Substitutions in a nanobody directed at ribonuclease VapC19

The target is ribonuclease VapC19, from the Terrabacteria group. Its binding site combines helices bearing charged and aliphatic side chains with a short stretch of strand and neighbouring loops.

Target sequence: MKLIDTTIAVDHLRGEPAAAVLLAELINNGEEIAASELVRFELLAGVRESELAALEAFFSAVVWTLVTEDIARIGGRLARRYRSSHRGIDDVDYLIAATAIVVDADLLTTNVRHFPMFPDLQPPY

Starting nanobody sequence: QLQLVESGGGLVQAGGSMRLSCAASRNVRIDSMGWHRQAPGKQRELVAKIVMGLIIYADSVKGRFTISRDNTKNTVYLQMNSLKVEDTAVYYCAALIMEEQKFYWGQGTQVTVSS

Modelled complex:
Amino acid sequence: MKLIDTTIAVDHLRGEPAAAVLLAELINNGEEIAASELVRFELLAGVRESELAALEAFFSAVVWTLVTEDIARIGGRLARRYRSSHRGIDDVDYLIAATAIVVDADLLTTNVRHFPMFPDLQPPY
Amino acid sequence: QLQLVESGGGLVQAGGSMRLSCAASRNVRIDSMGWHRQAPGKQRELVAKIVMGLIIYADSVKGRFTISRDNTKNTVYLQMNSLKVEDTAVYYCAALIMEEQKFYWGQGTQVTVSS
């Protein structure tokens, strides 16, 4: 299972070829593509009107994860551990990291500096 | 490489109990340890895990299974009570080392619950 964040989803919706190749390869290999409902929120908040139909089609292809009590508790502990040494990381990033840990998913993001709990994380493209 | 060695599986009658253990091969900081299971023809699912001092259970085992960890031995235990036939699966120990961003899996131990 792969967990994507908003950066991967936006790149795909805006026509970045590397994102299209990545997602097509995951589907072709039978990998599940998951995302937090927080990513759904961010996409809907930032979407252009002309993109709404494509966005809803994209939503149907993703396995959506709830922000559960366990995710909230782990996300809070991650924030307490990293926020003093790593400024500029928002609460959504901690909750996405917590989601990856709770559901045992590999995180895919281009914004790797926001995930210091995964120091060896590399962008997929 | 971190190796995870499961023990304690086998055959048990429904309503019975069983205890699994999983020991890590190295004395390293392990940020998450827990158990997944895979029944024949089904996808692997979370059973229970301990992560950053918090315990997570699958709904299907809550109240029947208890996970515990001995940090001094890097060993995780799963006490399974009130076993049901539907608990029959291969049980895999799993560990996360966040510094490496790497998940480690054991080879699995068979648990069979007979009626």

All structures and binding outcomes here are computed predictions, and none comes from an assay. Residues are numbered sequentially along each chain, without an antibody numbering scheme. Each design makes substitutions in the best binder so far, called the baseline, and is compared with it.

Design 1. R29W replaces a CDR1 arginine near the like-charged target Arg81. K49H replaces a CDR2 lysine that forms a salt bridge with target Asp104 and hydrogen bonds to the backbone of Ile101 and Val102. Predicted affinity goes down, and no reliable pose emerges. Histidine may be too short to keep lysine's bonds, although either substitution could be responsible.

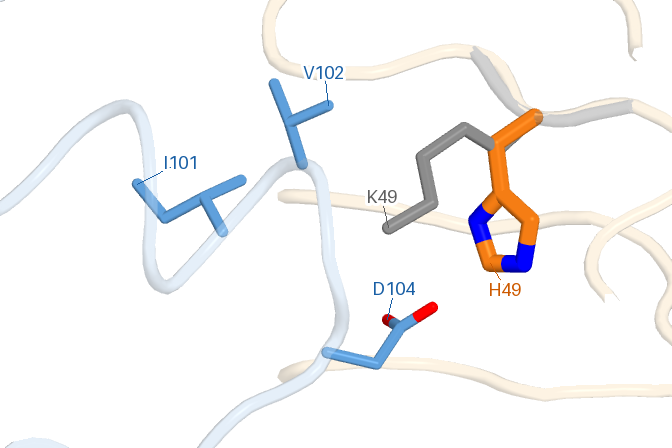
K49H, overlaid on the baseline pose, near target Ile101, Val102 and Asp104, with the old side chain gray, the new one orange and target residues blue. The close-ups each come from a single predicted structure, whose polar contacts are dashed; the discussion ignores those that don't recur across predictions.

Design 2. G53R adds a long side chain to a CDR2 glycine that only grazes target Arg77. With this substitution, binding is predicted to weaken. The binder's placement becomes uncertain, perhaps through crowding or repulsion between the arginines.

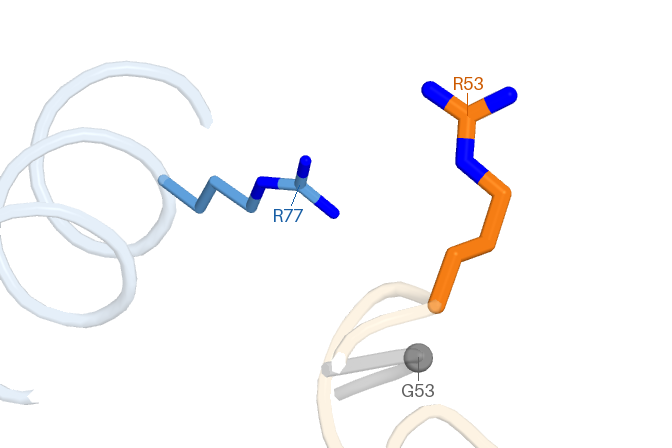
G53R beside target Arg77.

Design 3. L54Y changes a CDR2 leucine lying against target Arg73, Ile74 and Arg77, while E99L and F103L change CDR3 residues resting on target Pro119 and Asp104, respectively. The expectation is that the trio strengthens binding, and it becomes the baseline. Tyr54 keeps the old contacts and adds packing and a hydrogen bond with target Asp70, and both new leucines retain their predecessors' partners. Tyrosine's reach may help, but this design cannot apportion credit.

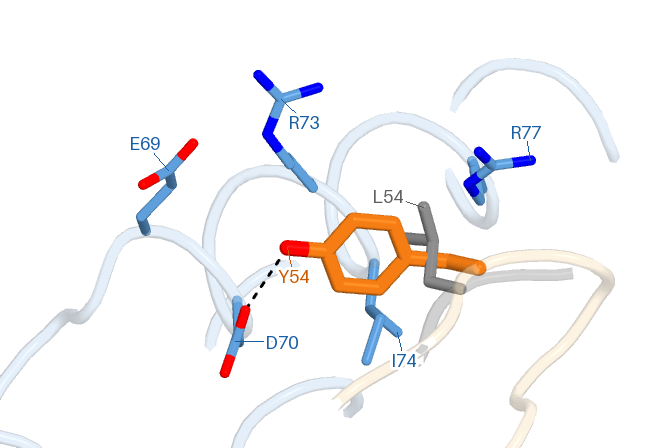
L54Y among target Asp70, Arg73, Ile74 and Arg77.

Design 4. M52Q alters a CDR2 methionine that contacts target Arg77, Leu78 and Arg81, its backbone hydrogen bonding to Arg77. Carrying it, the binder is greatly impaired in predicted binding. No dependable pose is found; a polar amide probably suits the surface around Leu78 poorly.

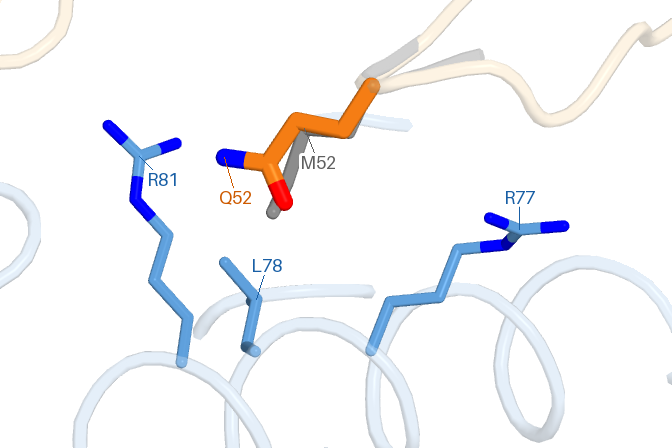
M52Q near target Arg77, Leu78 and Arg81.

Design 5. L99K puts a positive charge where leucine rests on target Pro119. The predicted outcome is a large gain of affinity, and Lys99 joins the baseline. It keeps the proline contact and adds a salt bridge and a backbone-to-backbone hydrogen bond with target Asp120. Binder Gln101 also gains a hydrogen bond to the backbone of target Leu107, suggesting a better seated CDR3.

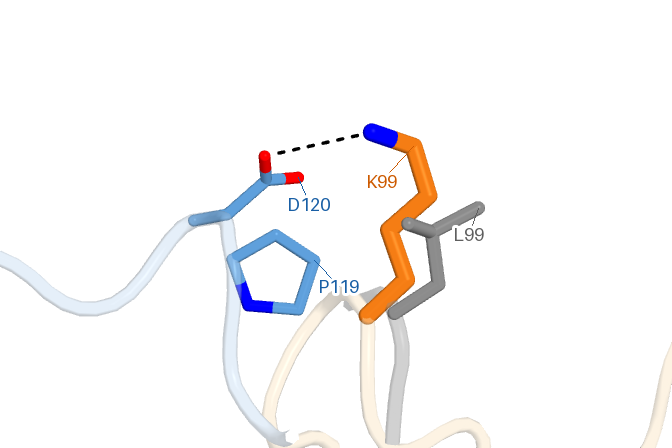
L99K beside target Pro119 and Asp120.

Design 6. Q101M replaces the glutamine that bonds to the backbone of target Leu107 and lies against Leu107 and Phe118. The computed outlook for binding is negative. Met101 touches target Phe118 and Leu121, which apparently does not repay the lost hydrogen bond in this setting.

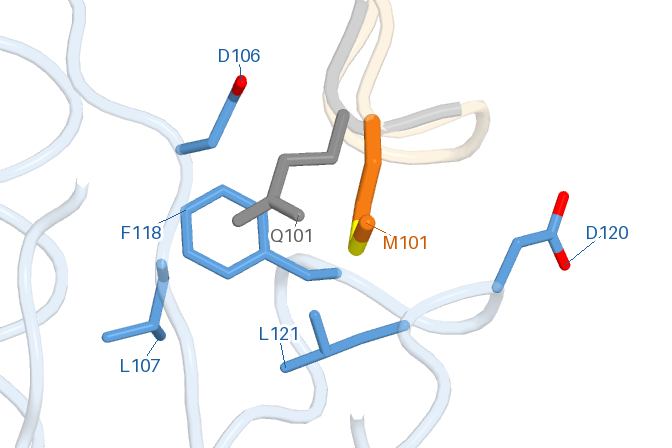
Q101M near target Leu107, Phe118 and Leu121.

Design 7. Y54E removes the ring spanning target Asp70, Arg73, Ile74 and Arg77, and K99A removes the lysine engaging target Pro119 and Asp120. Predicted affinity falls sharply. Glu54 forms salt bridges with both arginines but loses Asp70, while Ala99 keeps only Pro119. The new charge pairs seem unable to replace the bonds to the two aspartates.

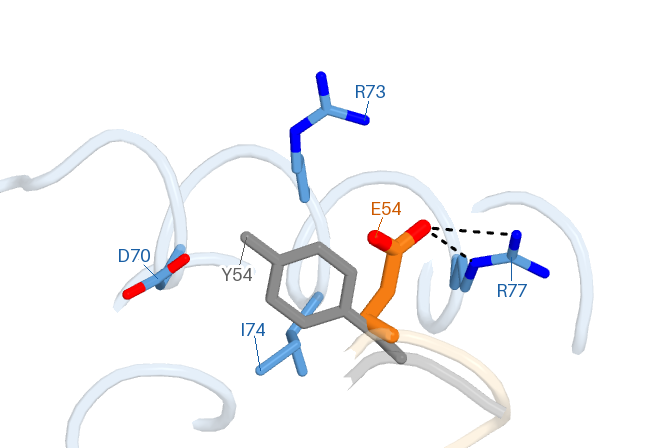
Y54E among target Asp70, Arg73, Ile74 and Arg77.

Design 8. Y54A alone shortens the tyrosine that bonds to target Asp70 and covers the adjoining helix. If it is introduced, binding is expected to weaken greatly. Ala54 scarcely reaches target Ile74 and Arg77, implying that the ring's packing, its hydrogen bond or both matter considerably.

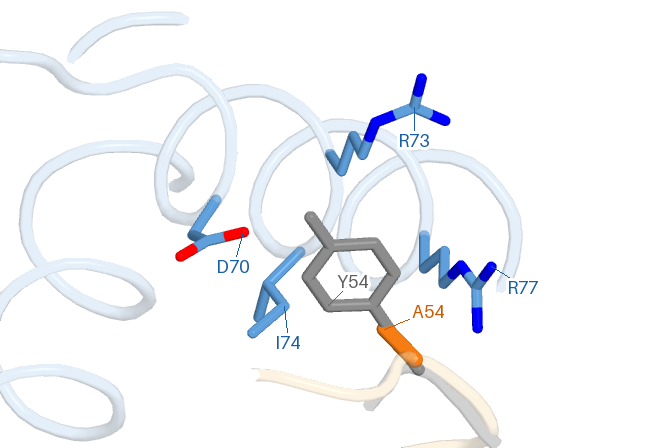
Y54A with target Asp70, Arg73, Ile74 and Arg77.

Design 9. K99R exchanges the lysine at target Pro119 and Asp120 for another cation. The prediction is that binding stays about the same, so the baseline keeps lysine. Arg99 preserves the proline contact and backbone hydrogen bond without the salt bridge, and binder Ile56 loses contact with target Val102. The salt bridge itself may therefore be dispensable.

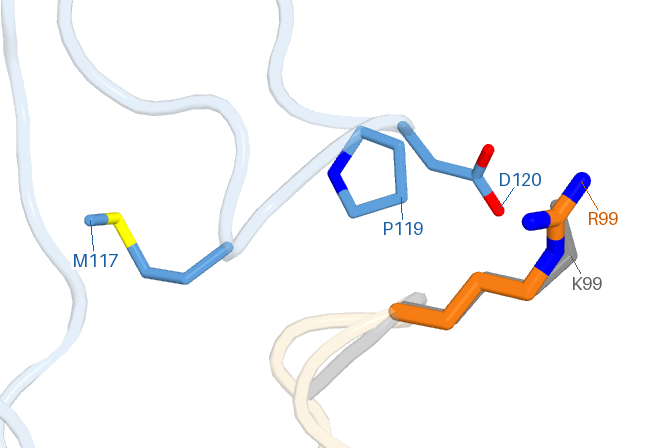
K99R near target Met117, Pro119 and Asp120.

Design 10. D31K reverses the charge of a CDR1 aspartate that paired with target Arg81 at the start and now only brushes it. Relative to the baseline, the binder is severely impaired in modelled binding. It cannot be placed reliably, plausibly because another cation is unwelcome where target Arg81 and binder Arg29 already lie close.

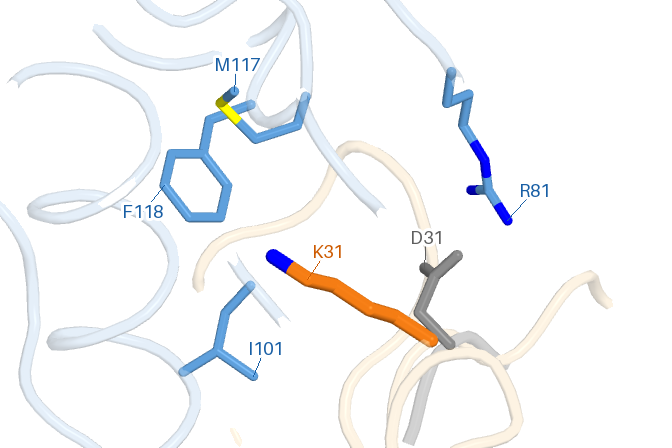
D31K, overlaid on the baseline pose, with target Arg81, Ile101, Met117 and Phe118.

Design 11. G53D and Y54R alter the glycine near target Arg77 and the tyrosine bonded to Asp70, while M98L alters a CDR3 methionine against target Ile101 and Phe118. The predicted outcome is a large loss of affinity. With no trustworthy pose, contacts cannot show which substitution is responsible.

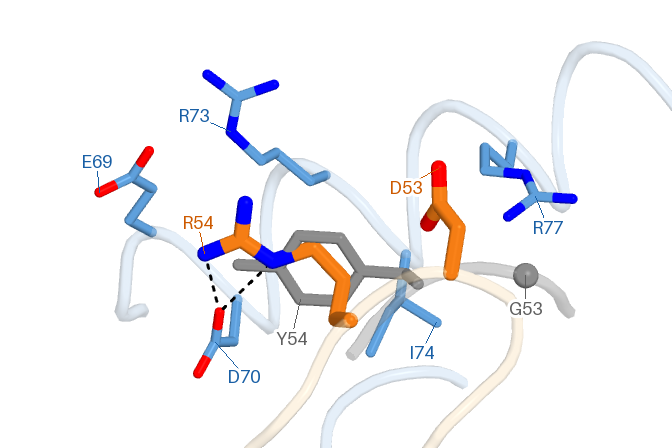
Y54R and G53D near target Asp70, Arg73, Ile74 and Arg77.

Design 12. Y54R by itself replaces the tyrosine lying across target Asp70, Arg73, Ile74 and Arg77. The computed binding outlook is strongly negative, and the pose is again unresolved. Repulsion from the two target arginines probably outweighs any attraction to Asp70.

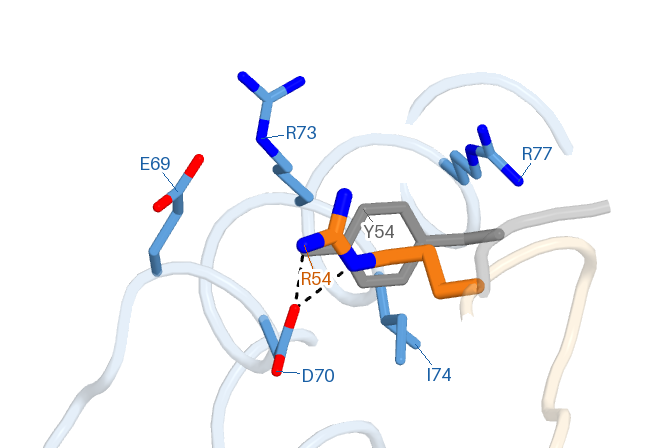
Y54R among target Asp70, Arg73, Ile74 and Arg77.

Design 13. M52Q and Y54N put amides in place of the methionine on target Leu78 and the tyrosine on Ile74, both of which also touch Arg77. Predicted affinity drops steeply, and no convincing complex forms. M52Q alone already carries a large penalty, so the share due to Asn54 is unclear.

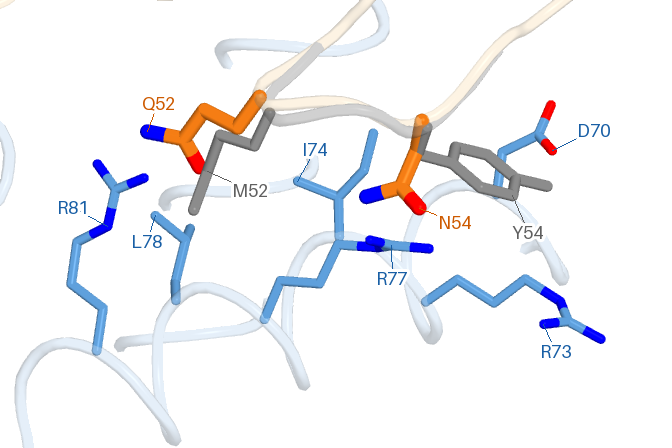
M52Q and Y54N, overlaid on the baseline pose, with target Asp70, Ile74, Arg77 and Leu78.

Design 14. G53E changes the glycine skimming target Arg77, and Y54N changes the tyrosine reaching Asp70. With both introduced, binding is predicted to weaken markedly. Glu53 hardly engages Arg77, Asn54 contacts only target Ile74, and binder Lys99 trades its salt bridge with target Asp120 for simple packing. Lost coverage of the helix is a likely contributor.

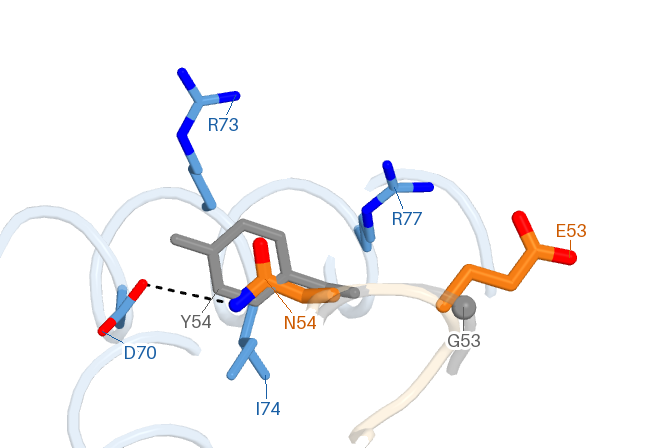
Y54N and G53E near target Asp70, Arg73, Ile74 and Arg77.

Design 15. Q101M replaces the glutamine at target Leu107 and Phe118, and L103F restores phenylalanine where leucine meets target Asp104. The expectation is that the pair strengthens binding, and both enter the baseline. Met101 contacts target Ala100, Leu107, Phe118 and Leu121, while Phe103 covers Asp104 and Ala105. Binder Lys99 gains packing against target Asp120, and binder Met52 loses its packing against Arg77. Only Phe103 distinguishes this design from design 6, so its ring may help methionine settle into the nonpolar patch.

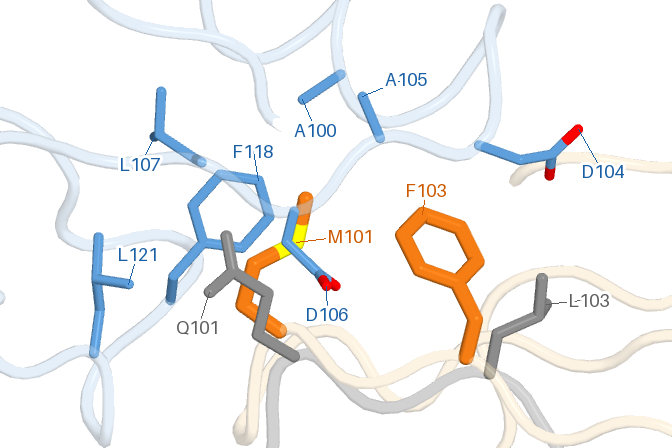
Q101M and L103F with target Ala100, Asp104, Ala105, Leu107, Phe118 and Leu121.

Design 16. M52W enlarges a methionine that now touches only target Leu78. Carrying it, the binder is impaired in predicted binding. Trp52 contacts target Arg77 and Leu78, with a backbone hydrogen bond to Arg77, but binder Tyr54, Met98 and Met101 lose target Arg77, Ile101 and Leu107, respectively. The bulky ring appears to unsettle the wider interface.

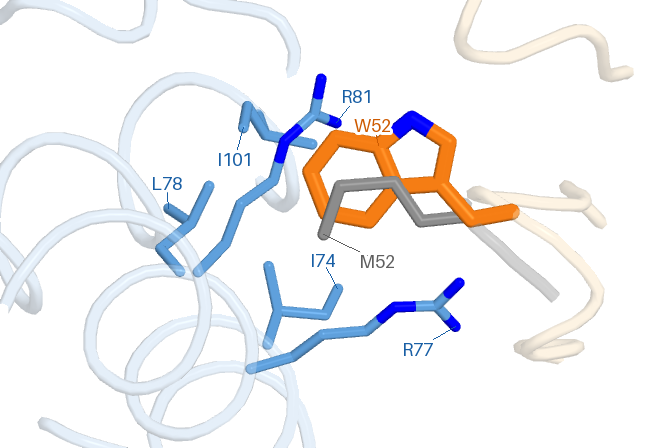
M52W near target Arg77, Leu78 and Arg81.

Design 17. M52F, I56H and M98W introduce three rings. In the baseline, Met52 touches target Leu78, Ile56 touches target Asp70 and Val102, and Met98 touches target Ile101, Met117 and Phe118. The predicted outcome is a large loss of affinity. Crowding is possible, but the pose is too uncertain to establish a cause.

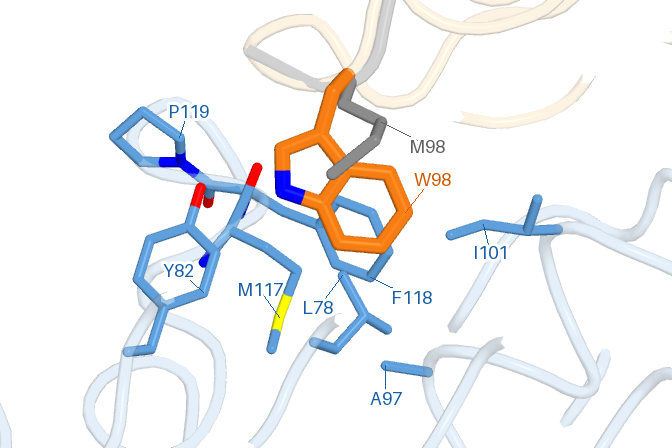
M98W, overlaid on the baseline pose, with target Leu78, Ile101, Met117 and Phe118.

Design 18. M98L alone places a branched side chain where methionine meets target Ile101, Met117 and Phe118. The modelled outlook for binding is strongly negative. Leu98 keeps Ile101 and Phe118 but misses Met117. Binder Met101 loses target Leu107, although binder Met52 regains Arg77. Methionine's length and flexibility seem to matter beyond its hydrophobicity.

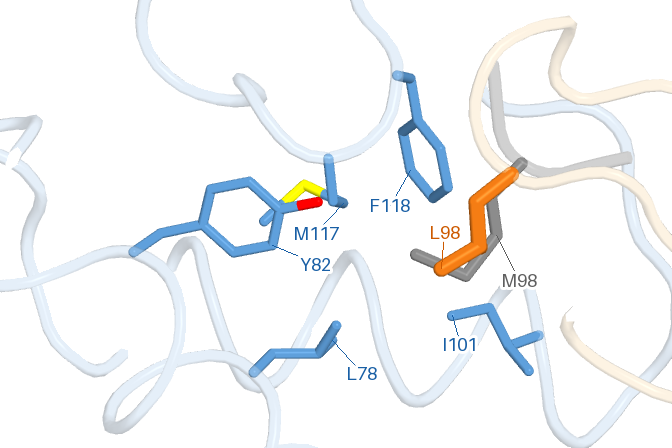
M98L among target Ile101, Met117 and Phe118.

Design 19. Y54W and M98W enlarge the tyrosine bonded to target Asp70 and the methionine against target Ile101, Met117 and Phe118. Predicted affinity goes down sharply. Both tryptophans keep the old contacts, and Trp98 adds target Leu78. Binder Met52 regains packing and a backbone hydrogen bond with target Arg77, while binder Met101 loses Leu107. These contacts do not explain so large a decline.

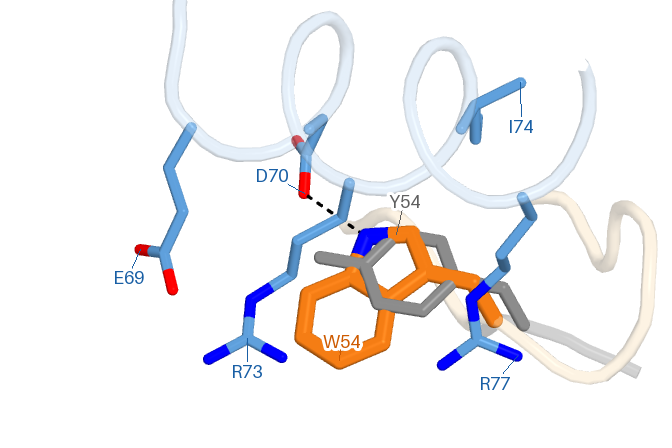
Y54W among target Asp70, Arg73, Ile74 and Arg77.

The best of the series is design 15, which has a confidently modelled interface and is predicted to bind far better than the start. It carries L54Y, E99K and Q101M, with position 103 returned to phenylalanine.

Its sequence: QLQLVESGGGLVQAGGSMRLSCAASRNVRIDSMGWHRQAPGKQRELVAKIVMGYIIYADSVKGRFTISRDNTKNTVYLQMNSLKVEDTAVYYCAALIMKEMKFYWGQGTQVTVSS

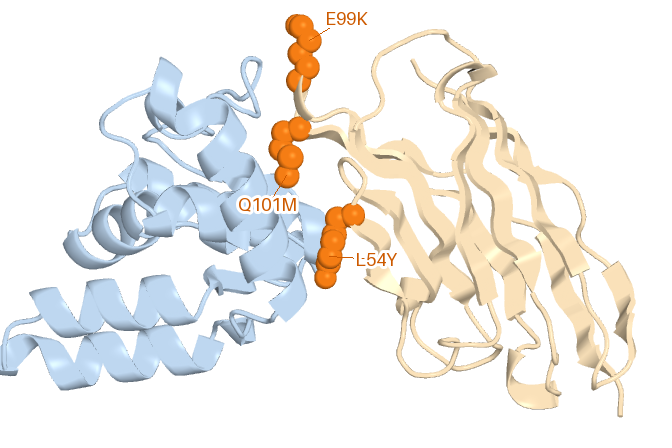
The whole final complex, with the target pale blue, the binder pale orange and side chains that differ from the start as orange spheres.

In CDR2, the predictions favor tyrosine at binder position 54, covering the helix and bonding to target Asp70, with glycine at 53 and a flexible, nonpolar methionine at 52 against target Leu78. In CDR3, they favor methionine at 98 against target Ile101, Met117 and Phe118, and lysine or arginine at 99 beside target Asp120. Methionine at 101 is favored when paired with phenylalanine at 103. The best design also keeps binder His36 and Lys49 bonded to target Asp104, and binder Val51, Ile56 and Leu96 as packing residues, although none is varied alone.

The predictions disfavor added positive charge at binder positions 31, 53 and 54, near the target's arginines. They also disfavor trimming away the ring at 54, glutamine or tryptophan at 52, and leucine at 98. Designs that add tryptophan all fare worse, even when they gain local contacts, which suggests that this surface rewards a close fit more than added bulk.